# Substitutions in a minibinder against a DNA methylase

The target is a DNA methylase: MSRKIYSRDLGINLTTRKESELFKWFLACLLFGKPIQQEVAKRTYFEFIKEGLTSPDKILRAGWDKLVKVLDKGHYVRYDFSTATKLLEICEELKARYGSVGALIKSAKNKKDLSRRLQEFKGIGPVTARIFLREF

The starting minibinder is: MPPPFYSPEENFAIFLRELRASLPRFLGRMERLRRAGTARERRRARRDYGRYLAFLLSVYRRAQ

Folding the sequences together gives this model.
């Protein structure tokens, strides 16, 4: 049950480094970075995909109420309010500081530097950073 | 480069839209927690929504 989650487990293809796939993996890691059942995090991830919430702009334009609805539909209810807020904060900061996930990755000198840069985001801790770095 | 926020009029409209959409959800959560929640759960909901309001205000202020 506590198998490590990789991008391919979620149908994410990072081989081309397309920004849409990089953001999907970034979003997934934010959801899997909480102490919640993997099936709940996985279901919730696919609810985001279904709603087209697959870029920073889409997250920001959806707004808090919509994000809570999507989180609750995935049964991510323990952290729904806080996660909706964190997604908005993180996406706003990502756009402002780097522009994109691809640019964030390119800014890092190495894996350790990328982990540090990830954890500078309010709401990204060592667990989320560790999951993200599995693919890099 | 991320796009700048919209005009002051557009930012105020977005602020009102966000507040109008989020407040009923928060109040509905607080009512359910009043009936059948714990003090810890009520504090968490208030804190979480308060953090959202702080974020919303910070975005609005930067656009001024």

Every structure and binding effect described here is computed, not measured.

1. What happens with p.Arg25Trp, in the binder's first helix? Arg25 forms a salt bridge with the target's Asp65 and lies against its Trp64, Val68, Lys69 and Phe81. Predicted affinity falls sharply, and the starting design remains the current lead. The binder adopts a different orientation, with the tryptophan against target residues Thr85, Leu88 and Glu89. A rigid, neutral ring probably cannot replace arginine's combination of flexible reach and positive charge.

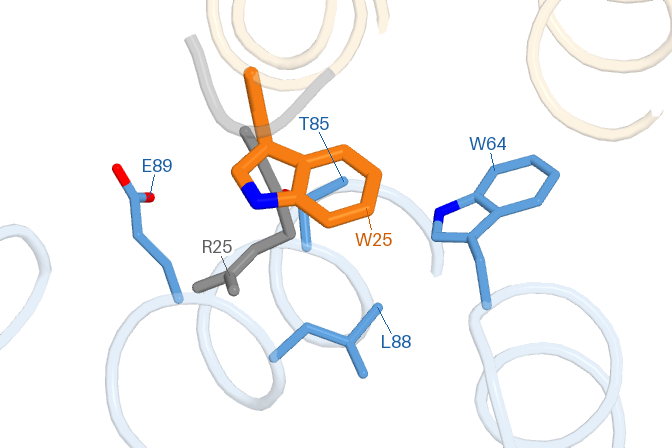
The p.Arg25Trp site near target Trp64, Thr85, Leu88 and Glu89, with the old binder overlaid on the new pose (old side chain gray, new one orange, target residues blue). Dashes in these pictures mark polar contacts in a single prediction; the text counts only contacts that most of the models share.

2. How does p.Tyr52Gln fare in the second helix, where the binder's tyrosine rests on the target's Trp64, Thr85 and Leu88? The variant is a much poorer predicted binder and is set aside. Glutamine still reaches Trp64 and Thr85, but not Leu88. Its slim, polar side chain likely covers this largely nonpolar patch less well than an aromatic ring does.

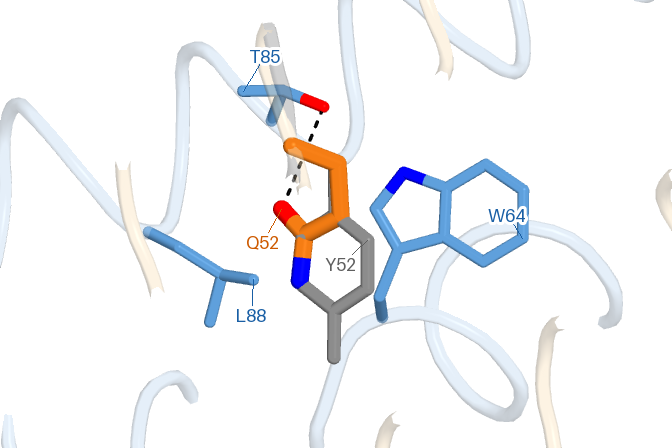
The p.Tyr52Gln site with target Trp64, Thr85 and Leu88.

3. Does p.Pro2Met matter, given that this proline in the binder's opening loop contacts the target's Ala96? Predicted affinity is essentially unchanged, so proline stays. Methionine only grazes the target's Leu60, which suggests that neither side chain contributes much here.

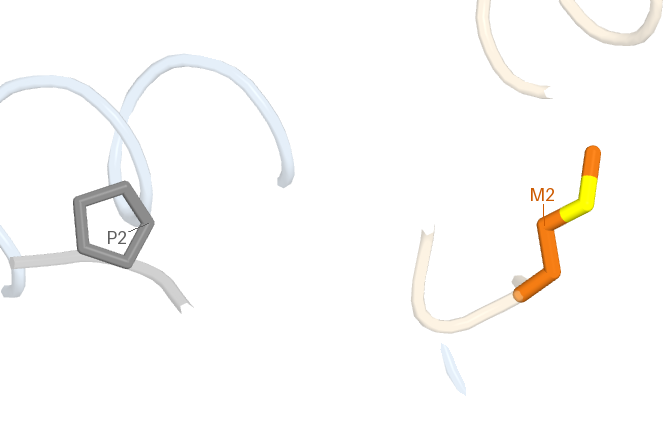
An overlay at p.Pro2Met, with no target residue near enough to be drawn.

4. What about p.Pro3Ala, at the next loop position, where the binder makes no lasting contact with the target? The predicted effect is neutral, and the substitution is not kept. Alanine also fails to engage the target, so the exchange seems to leave the interface much as it was.

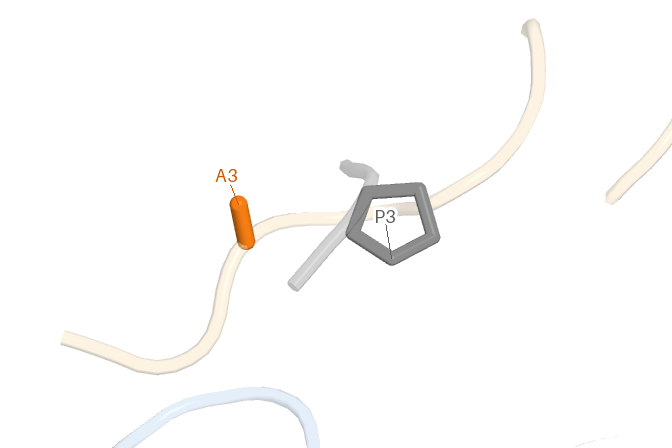
An overlay at p.Pro3Ala, with no target residue near enough to be drawn.

5. What follows from p.Arg51His, which replaces a second-helix arginine lying near the target's positively charged Lys122? Predicted affinity rises, and this variant becomes the current lead. Histidine just brushes the target's Thr85, while the binder's Arg29 gains a salt bridge with target Asp72. Because histidine is shorter and mostly uncharged at neutral pH, relief of charge repulsion is a plausible reason.

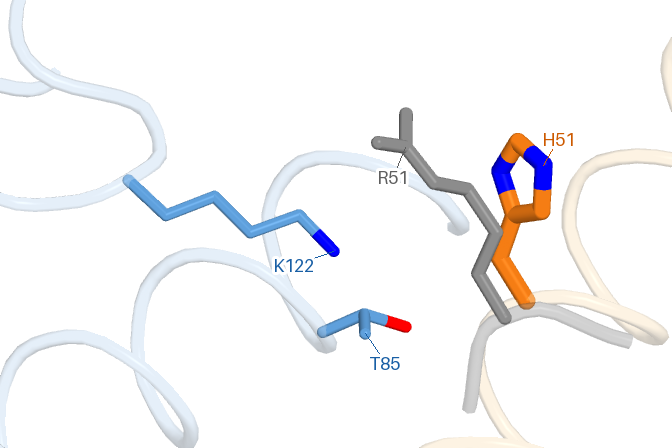
The p.Arg51His site with target Thr85 and Lys122.

6. How does the current lead respond to p.Glu18Trp, where the first-helix glutamate hydrogen-bonds to the backbone of the target's Trp64? Predicted affinity holds about level, and Glu18 is retained. Tryptophan settles against target Ala62 and Gly63. Elsewhere, binder Met1 gains a backbone hydrogen bond with target Leu60, and binder Tyr49 meets target Phe81. These additions may offset the lost hydrogen bond.

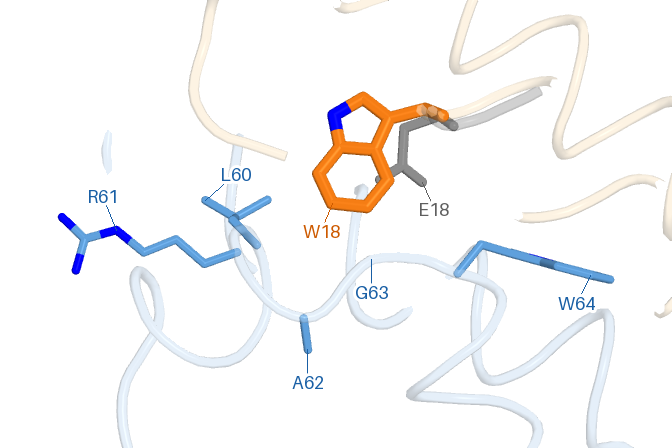
The p.Glu18Trp site with target residues Leu60 through Trp64.

7. What does p.Pro3Asn do at the loop proline that has no settled partner on the target? It gives a better predicted binder and joins His51 in the current lead. Asparagine makes only glancing contact with target Lys95, but binder Met1 now lies against target Leu60 and Leu88 and forms a backbone hydrogen bond with Leu60. Binder Arg29 loses its bridge to target Asp72, and binder Tyr52 loses touch with Leu88. The benefit may come from a reshaped loop. Since alanine made no difference in step 4, removing proline is apparently not enough.

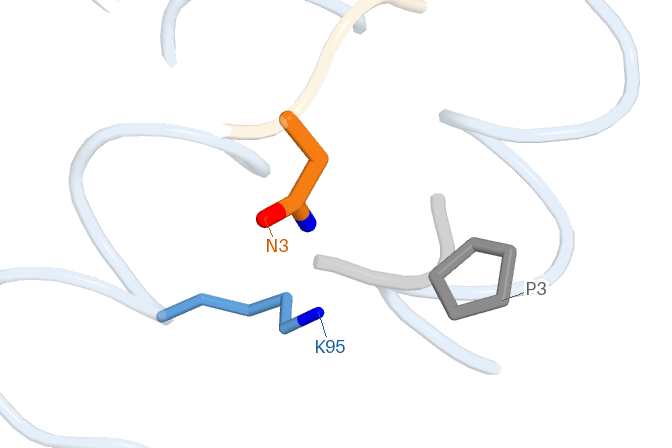
An overlay at p.Pro3Asn with target Lys95.

8. Does p.Ala21Arg make a difference, where a first-helix alanine sits against the target's Asp65? There is no appreciable change in predicted affinity, and alanine stays. Arginine also touches Asp65 but forms no salt bridge, while binder Asp48 picks up a contact with target Ser82. Opposite charges probably need suitable geometry as well as proximity to be useful.

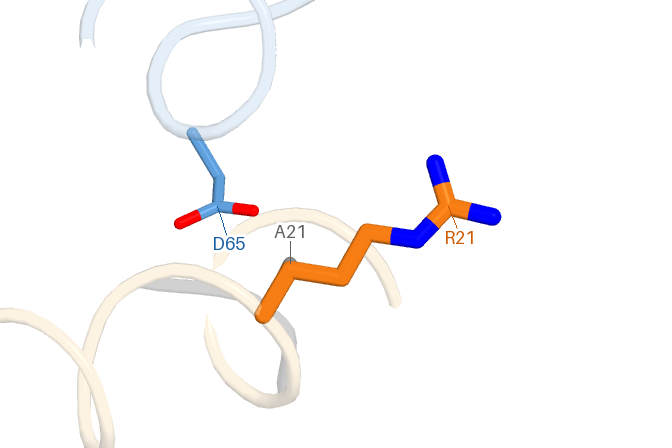
The p.Ala21Arg site with target Asp65.

9. What comes of p.Ser22Asp, at a first-helix serine nestled against the target's Trp64? The predicted effect is strongly negative, so the current lead stands. The variant cannot be placed reliably on the target, leaving its contacts unknown. One possibility is that a larger, charged side chain fits poorly beside the tryptophan ring.

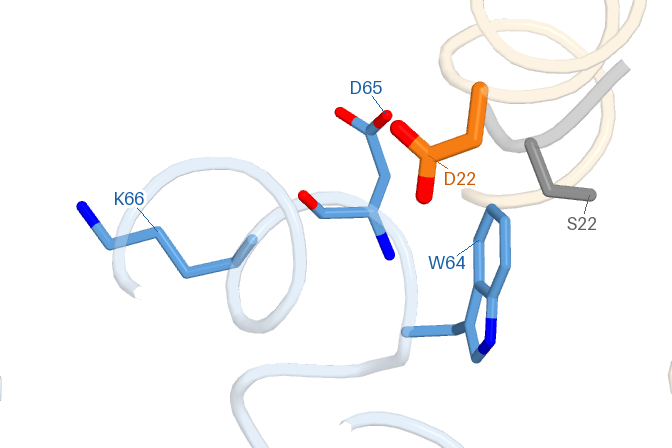
The p.Ser22Asp variant overlaid on the earlier pose, with target Trp64, Asp65 and Lys66.

10. How does p.Phe55Arg turn out, when the second-helix phenylalanine lies across the target's Leu88, Glu89 and Glu92? Predicted affinity falls steeply, and the substitution is dropped. The binder shifts, and arginine finds no stable partner. Binder Met1 loses its hold on target Leu60, and binder Glu18 parts from target Gly63. Despite the two glutamates, this patch seems to suit a nonpolar group, which can rest on leucine and on the carbon portions of acidic side chains.

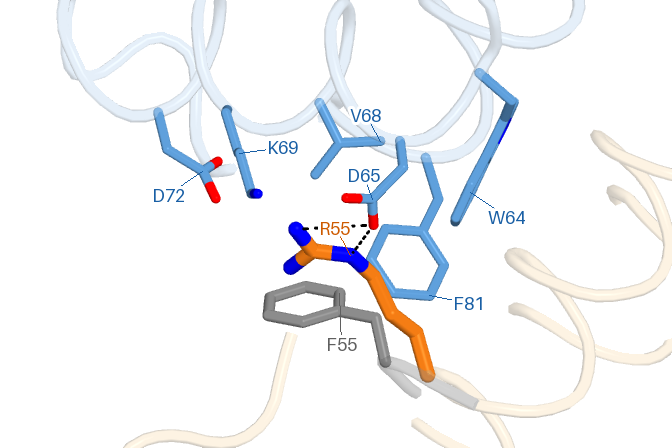
The p.Phe55Arg site, with the old binder overlaid on the new pose near target Trp64, Asp65, Val68, Lys69, Asp72 and Phe81.

11. What is the effect of p.Val59His, at a second-helix valine that only skims the target's Glu92? The variant is a poorer predicted binder, so valine remains. Histidine presses against Glu92 and hydrogen-bonds to it, and binder Arg29 and Asp48 gain contacts with target Asp72 and Ser82, respectively. However, binder Arg25 comes away from target Trp64. That loss may outweigh the gains, though the contacts give no clear explanation.

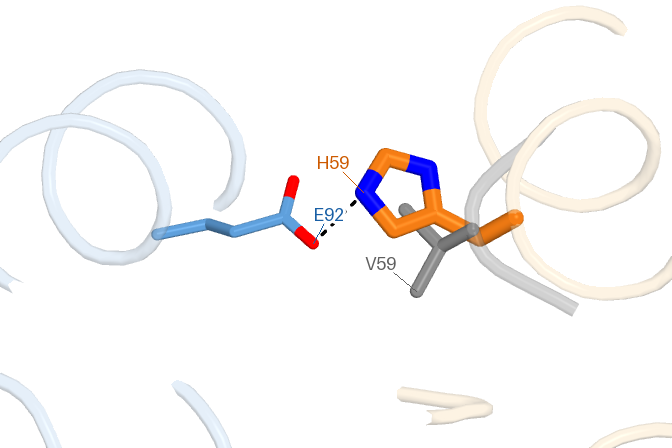
The p.Val59His site with target Glu92.

12. What happens when p.Phe55Val replaces the binder ring that covers the target's Leu88, Glu89 and Glu92? Predicted affinity is about the same, and the current lead keeps phenylalanine. Valine contacts target Thr85 and Glu89. Read alongside step 10, this suggests that nonpolar character matters more here than size or aromaticity.

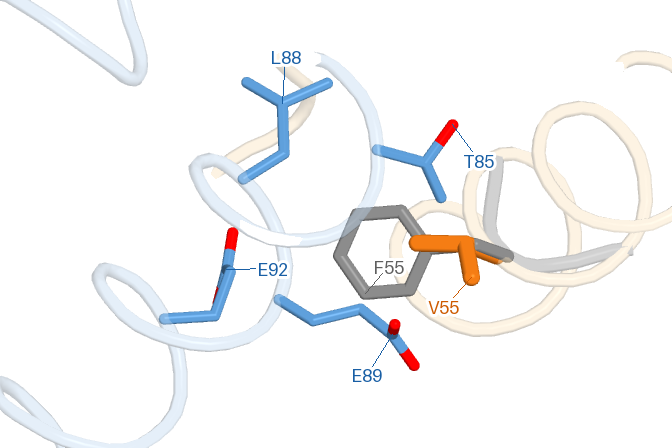
The p.Phe55Val site with target Thr85, Leu88, Glu89 and Glu92.

13. How does the charge reversal p.Arg25Asp fare? In the current lead, Arg25 bridges to the target's Asp65 and Asp72, lies along its Trp64, Val68 and Phe81, and sits near its like-charged Lys69. The result is a far poorer predicted binder, which is not carried forward. Aspartate pairs with Lys69 but sits against the negative Asp65. Binder Arg29 takes up Asp72, while binder Met1 loses target Leu60 and Leu88. The new pairings probably cannot repay the loss of arginine's bridges and packing.

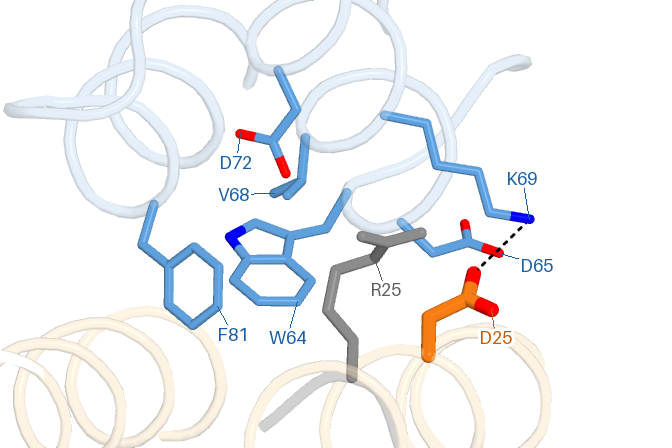
The p.Arg25Asp site with target Trp64, Asp65, Val68, Lys69, Asp72 and Phe81.

14. What does p.Ser22Trp do where the binder's serine meets the target's Trp64? Predicted affinity falls a long way, and serine is kept. The binder moves on the target, and the new tryptophan makes no persistent contact. With aspartate also faring badly, the likely explanation is that this position has room only for a small side chain.

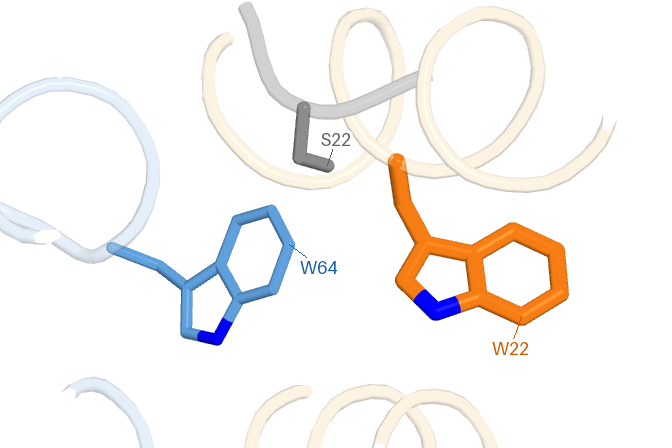
The p.Ser22Trp site with target Trp64.

15. What follows from p.Arg25Tyr, which replaces the binder arginine that pairs with target Asp65 and Asp72 and rests on Trp64, Val68 and Phe81? The predicted effect is large and negative, leaving the current lead in place. Tyrosine contacts only target Lys69. Binder Glu18 loses target Gly63 and the Trp64 backbone, and binder Met1 loses target Leu88. As in steps 1 and 13, the site appears to call for both length and positive charge.

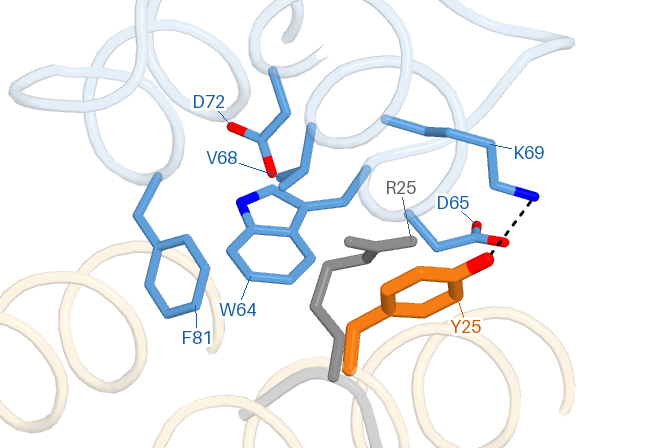
The p.Arg25Tyr site with target Trp64, Asp65, Val68, Lys69, Asp72 and Phe81.

16. How does p.Tyr49Leu turn out, at a second-helix tyrosine that leans on the target's Trp64? The variant is a much poorer predicted binder, and tyrosine stays. No dependable arrangement of the complex emerges, so any reason is tentative. Leucine is hydrophobic, but it may lack the reach and flat face needed to meet the tryptophan.

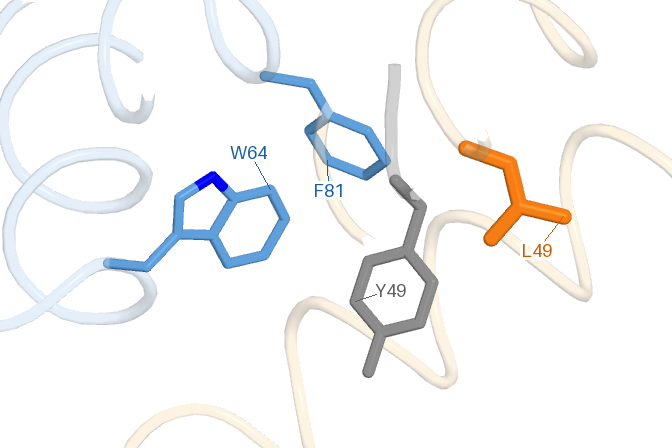
The p.Tyr49Leu variant overlaid on the earlier pose, with target Trp64 and Phe81.

The highest-ranked design carries p.Arg51His and p.Pro3Asn and is a far better predicted binder than the start: MPNPFYSPEENFAIFLRELRASLPRFLGRMERLRRAGTARERRRARRDYGHYLAFLLSVYRRAQ

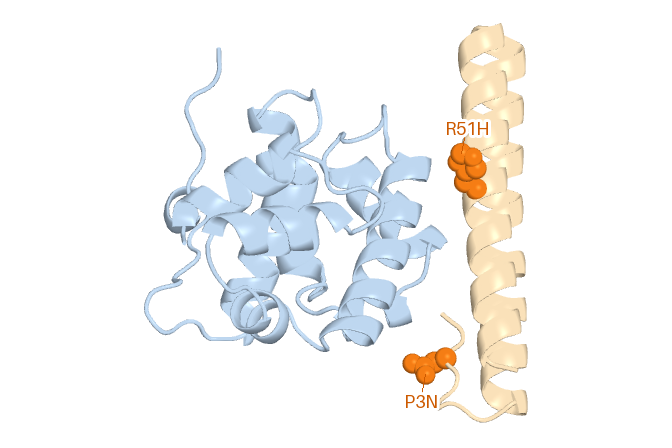
The whole final complex, with the target pale blue, the binder pale orange and the side chains that differ from the start as orange spheres.

The predictions favor a binder that surrounds the target's Trp64 using both helices. On the binder, that means a small residue such as serine at position 22, aromatic tyrosines at 49 and 52, and arginine at 25, whose long chain covers nonpolar surface while its tip pairs with target Asp65 and Asp72. Binder position 55 suits a nonpolar side chain, with phenylalanine and valine about equal.

Around this core, the predictions favor histidine over arginine at binder position 51, near target Lys122, and asparagine at position 3, which may help seat the binder's Met1 on target Leu60. Binder Arg29 and Arg62 form modelled salt bridges with target Asp80 and Glu92, respectively, although no substitution tests their importance. Binder positions 2, 18 and 21 tolerate the replacements tried.

The predictions argue against bulk or negative charge at binder position 22, aromatic or acidic residues at 25, removal of the rings at 49 and 52, and arginine at 55. They also disfavor histidine at 59, even though it adds a hydrogen bond to the target.